Designing a minibinder for a DUF4431 domain

The site on this Gallibacterium DUF4431 domain-containing protein posed a problem of mixed chemistry. Its strands offered valines and aromatic rings, while the surrounding loops presented histidines, charged groups and exposed backbone. A helical binder had to cover the greasy parts without stranding the polar ones.

Target sequence: MKKILFTILGISLLGLTYSAQAAKPYVYDVDKITLKGIIKIENDYAYMYLDKSIDVVPQAGDDLYKPAKNVKRMQVVNVNRKPGEKTPTGCQIVKGSLFGAHTAHHKTPVLVWAESFEKCK

Starting binder, 88 residues: MSERKEYREKQIRKLLEKLKREVKTLEDLEEFYEEFIDFLYKEEEGEEFAEDIEDFYEEYSNKSSMNPKEKIDKIIKLIERETMIFLQ

All structures and binding effects here were computed rather than measured, and they may be mistaken.

1. With E82F in place, the binder was predicted to underperform the starting design. On binder helix 4, E82 had hydrogen-bonded to the target's T103 and H105. Phenylalanine lay against target T103 and H106 but could make no such bonds, which probably explained the loss.

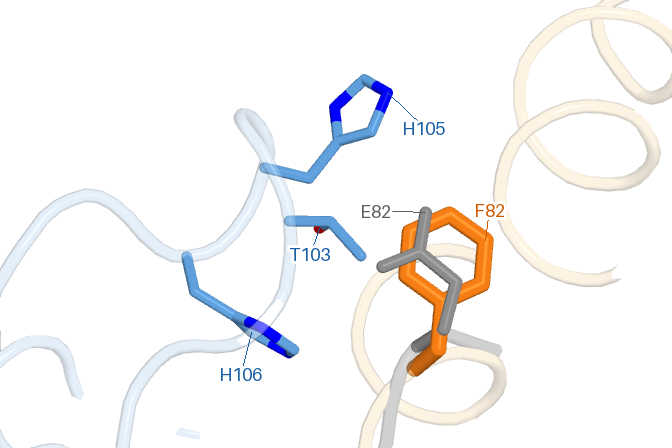
E82F beside target T103, H105 and H106, with the old side chain gray, the new one orange and target residues blue. Throughout, dashed lines are the polar contacts of just the one model drawn; only those that persist from model to model count as bonds in the text.

2. I85F rendered the binder far less potent in the prediction. The helix 4 isoleucine had rested against target H105 and H106, and the ring reached further, to Q75, V77, F99 and L111. Meanwhile, binder R81, E82 and M84 all lost contacts, suggesting that the extra bulk disturbed their fit.

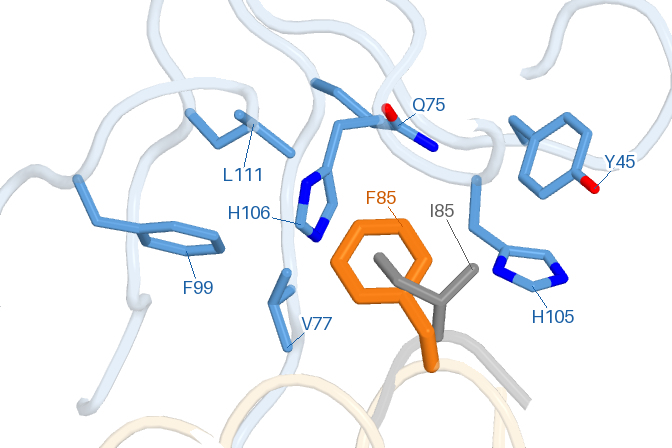
I85F among target Q75, V77, F99, H105, H106 and L111.

3. Compared with the starting design, E9D produced looser predicted binding. The shorter acid on helix 1 kept its salt bridge to target R81 but no longer touched P83. Binder R13 also lost a bond to the target's V79 backbone and sat near the like charge of target R81. Glutamate's length apparently helped organize this corner.

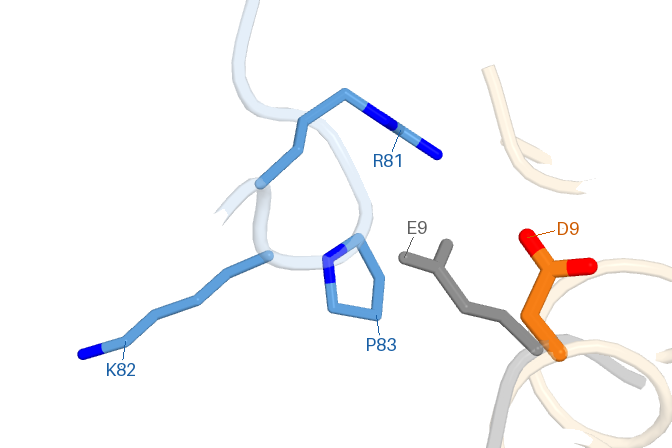
E9D near target R81, K82 and P83.

4. When F49M was introduced, the modelled complex was weaker. The phenylalanine on helix 3 had leaned on target H105, which methionine only grazed. A flexible chain seemed a poorer partner for histidine than a flat ring.

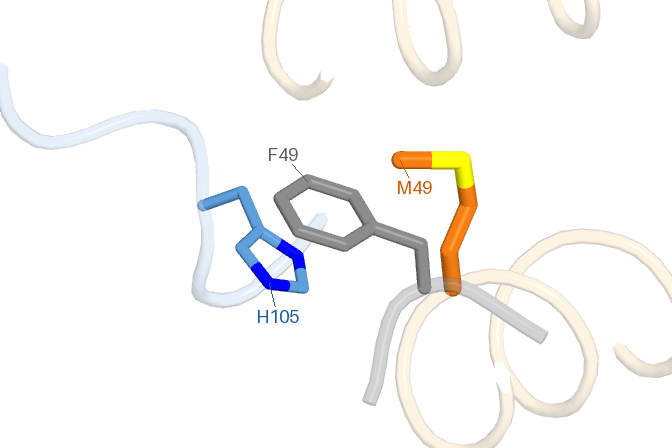
F49M beside target H105.

5. With L87N in place, the binder roughly matched the starting design in predicted binding. This position, at the end of helix 4, hydrogen-bonded to target R81 through its own backbone, which either residue could supply. The substitution was not kept.

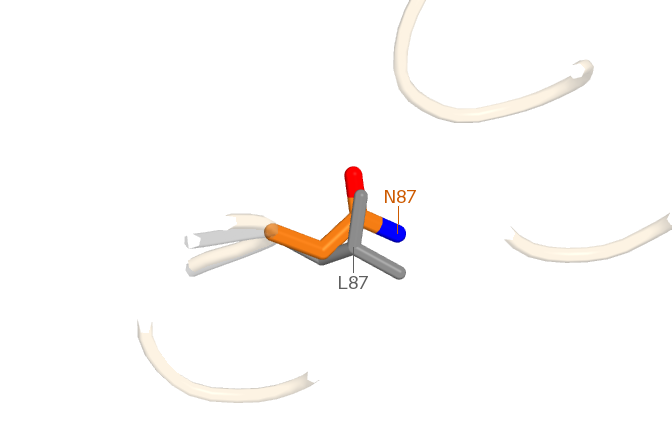
L87N, with no target residue close enough to draw.

6. E48D made the binder less potent, by prediction. Both acids only brushed target H105 from helix 3, so direct contacts did not explain the result. Any cost may have been indirect, since binder R81 lost its backbone bond to target H106 and binder E82 its packing against H105.

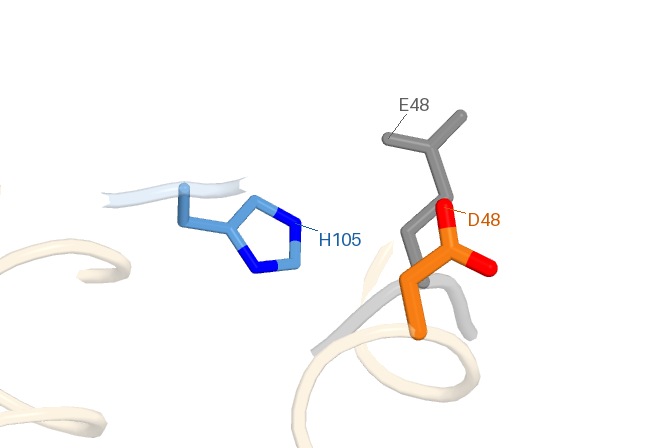
E48D near target H105.

7. R81F in the binder produced much looser computed binding than the starting design. This helix 4 arginine had formed a salt bridge with target D29, hydrogen-bonded to Y65, packed against F99 and W113, and made a backbone bond with H106. Phenylalanine retained only the packing, which suggested that the polar interactions mattered greatly.

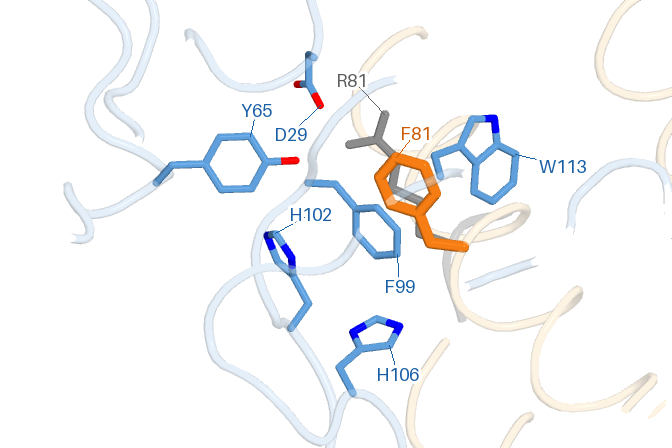
Binder R81F among target D29, Y65, F99, H102, H106 and W113.

8. Introducing D52T gave a weaker predicted complex. Threonine on helix 3 still touched target T103 but lacked aspartate's hydrogen bond to H105. The short, neutral side chain was probably less able to engage the polar groups of that loop.

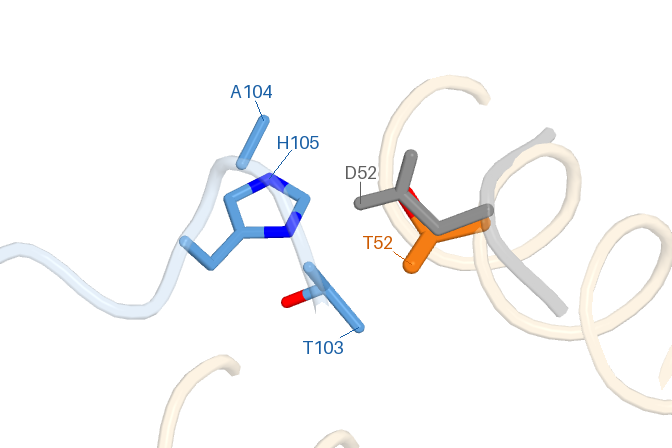
D52T beside target T103, A104 and H105.

9. With F49Y in place, the binder was predicted to outperform the starting design. Tyrosine preserved the ring contact with target H105. Its hydroxyl may have suited the polar surroundings, but no new hydrogen bond appeared to explain the gain. This candidate became the best design so far, and the next was built on it.

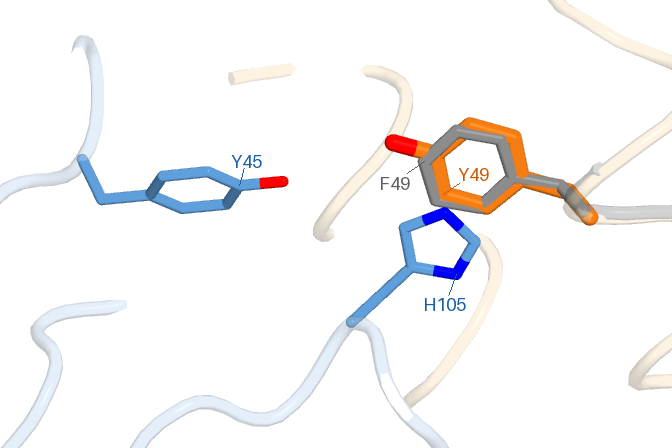
F49Y near target Y45 and H105.

10. Y49N rendered the binder less potent in the model. Asparagine made no lasting target contact, and binder E82 and I85 also stopped packing against target H105. Together with the methionine result, this pointed to a need for an aromatic ring, which polarity alone could not replace. Y49 stayed.

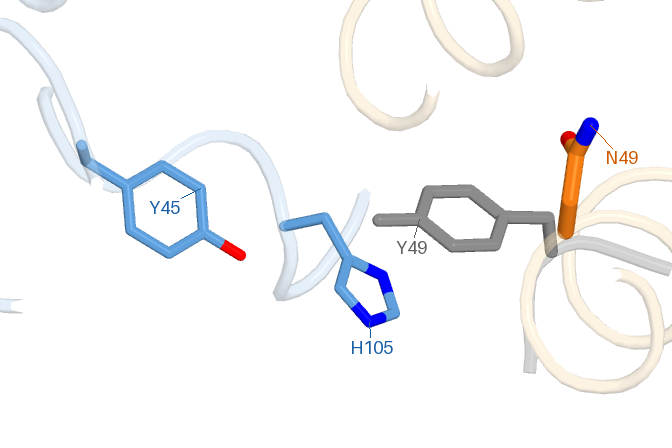
Y49N near target Y45 and H105.

11. Compared with the best design so far, M1Q produced about equivalent predicted binding. The binder's first residue had touched target P83, whereas glutamine found no stable partner. That contact from the chain's tip appeared dispensable, and the substitution was left behind.

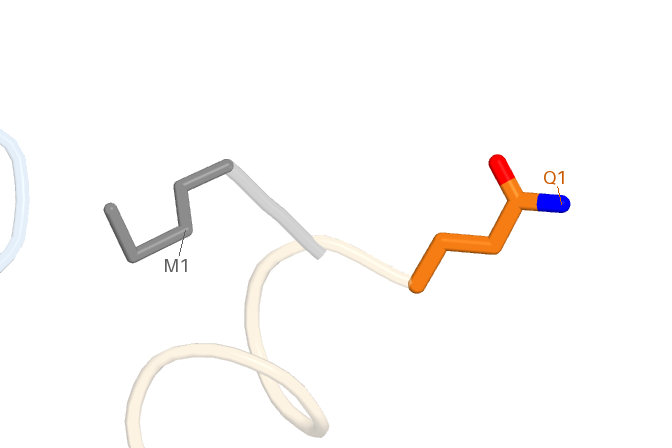
M1Q, with the old binder overlaid on the new pose and no target residue close enough to draw.

12. When R13L was introduced, the computed complex was far weaker. From helix 1, arginine had donated hydrogen bonds to the backbone of target V79 and R81. Leucine could not, and settled against target P83 instead. Hydrophobic contact seemed a poor exchange for satisfying that exposed backbone.

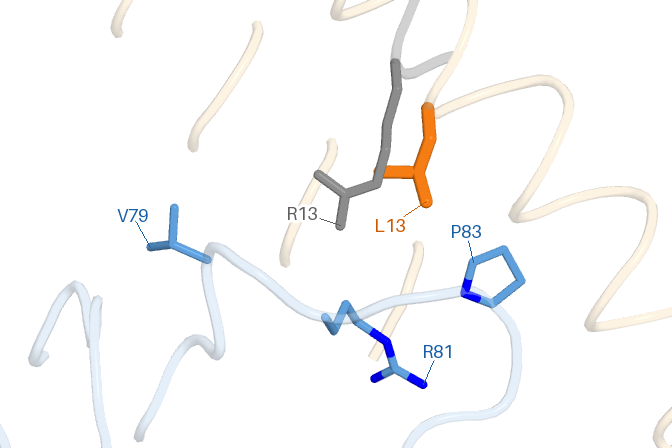
R13L beside target V79, R81 and P83.

13. With K10I in place, the binder was predicted to be about level with the best design so far. The helix 1 lysine had no consistent target contact, and isoleucine merely skimmed target P83. Little changed at the interface, and K10 remained.

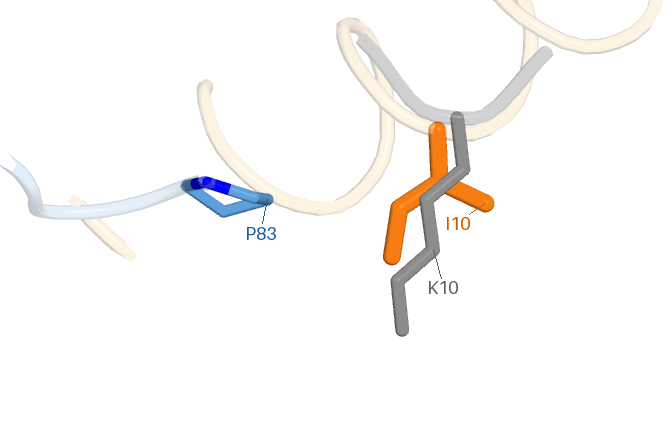
K10I near target P83.

14. F56Y lowered the binder's predicted potency. Tyrosine on helix 3 kept phenylalanine's packing against target H102 and T103, and even added a hydrogen bond to the H102 backbone. However, binder L78 lost touch with target L64. The new bond may not have repaid the cost of accommodating a hydroxyl.

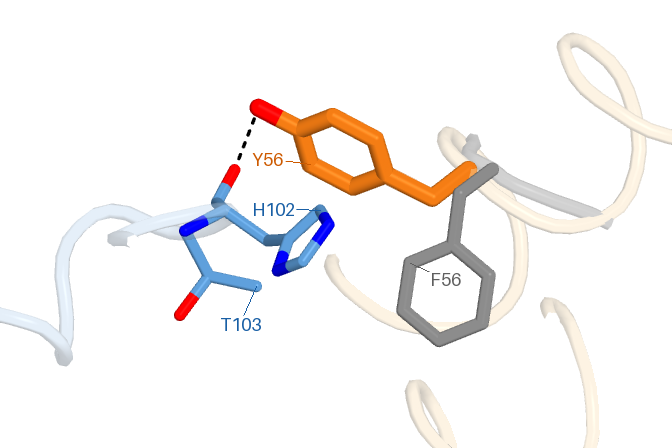
F56Y against target H102 and T103.

15. R81Q in the binder produced looser modelled binding than the best design so far. Glutamine preserved the aromatic packing and hydrogen-bonded to target D29 and Y65, but the salt bridge was gone, and binder F56 lost its contacts with target H102 and T103. The penalty was milder than with phenylalanine, suggesting that both hydrogen bonding and positive charge counted.

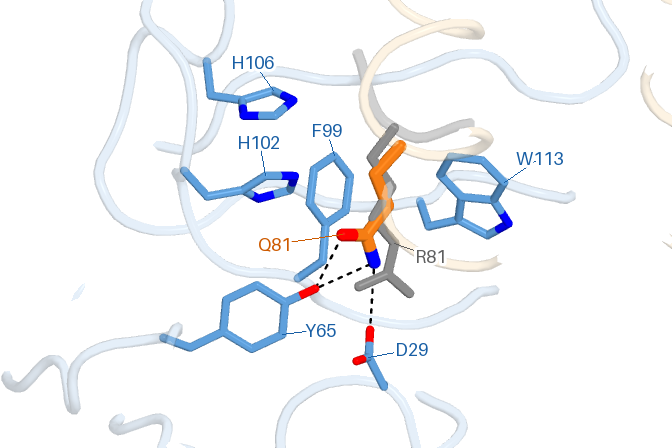
Binder R81Q among target D29, Y65, F99, H102, H106 and W113.

16. When D52E was introduced, the predicted complex was tighter. Glutamate stayed against target T103 and exchanged the hydrogen bond to H105 for one to the A104 backbone. Its extra methylene plausibly allowed a better-placed bond to the loop, something threonine had not offered. The substitution was kept.

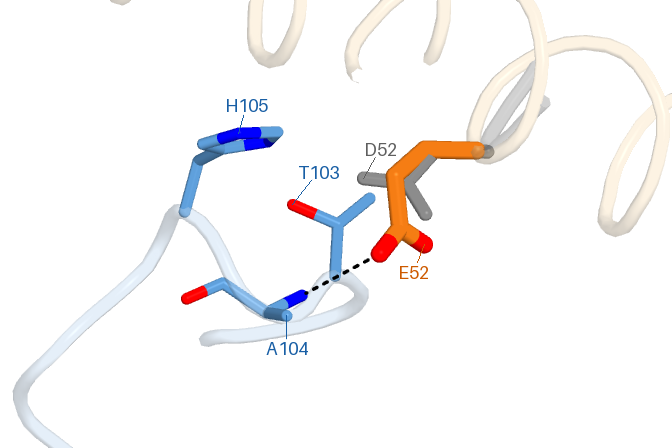
D52E beside target T103, A104 and H105.

The best design overall carried F49Y+D52E. It was predicted to bind far better than the starting design, with a confidently modelled interface.

Final binder: MSERKEYREKQIRKLLEKLKREVKTLEDLEEFYEEFIDFLYKEEEGEEYAEEIEDFYEEYSNKSSMNPKEKIDKIIKLIERETMIFLQ

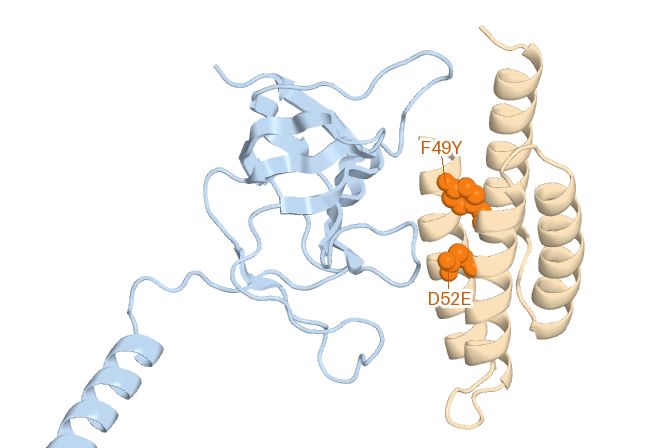
The final complex, with the target pale blue, the binder pale orange and the side chains changed by F49Y+D52E shown as orange spheres.

For this target, the predictions favored a binder anchored by two arginines. Binder R81 paired with target D29 and Y65 while lying against F99 and W113, and binder R13 bonded to the backbone of target V79 and R81. Nearby, binder position 9 did better with glutamate than aspartate, as did position 48 on helix 3, for less clear reasons.

Along the target's loop from H102 to H106, the predictions favored an aromatic ring at binder position 49, preferably tyrosine, along with glutamates at 52 and 82, phenylalanine at 56 and isoleucine at 85. Binder positions 1, 10 and 87 tolerated the substitutions tried. The changes to avoid were replacing hydrogen-bonding side chains with greasy ones, removing the charge at 81, shortening the acids, and adding bulk at 85 or a hydroxyl at 56, even when these brought new contacts.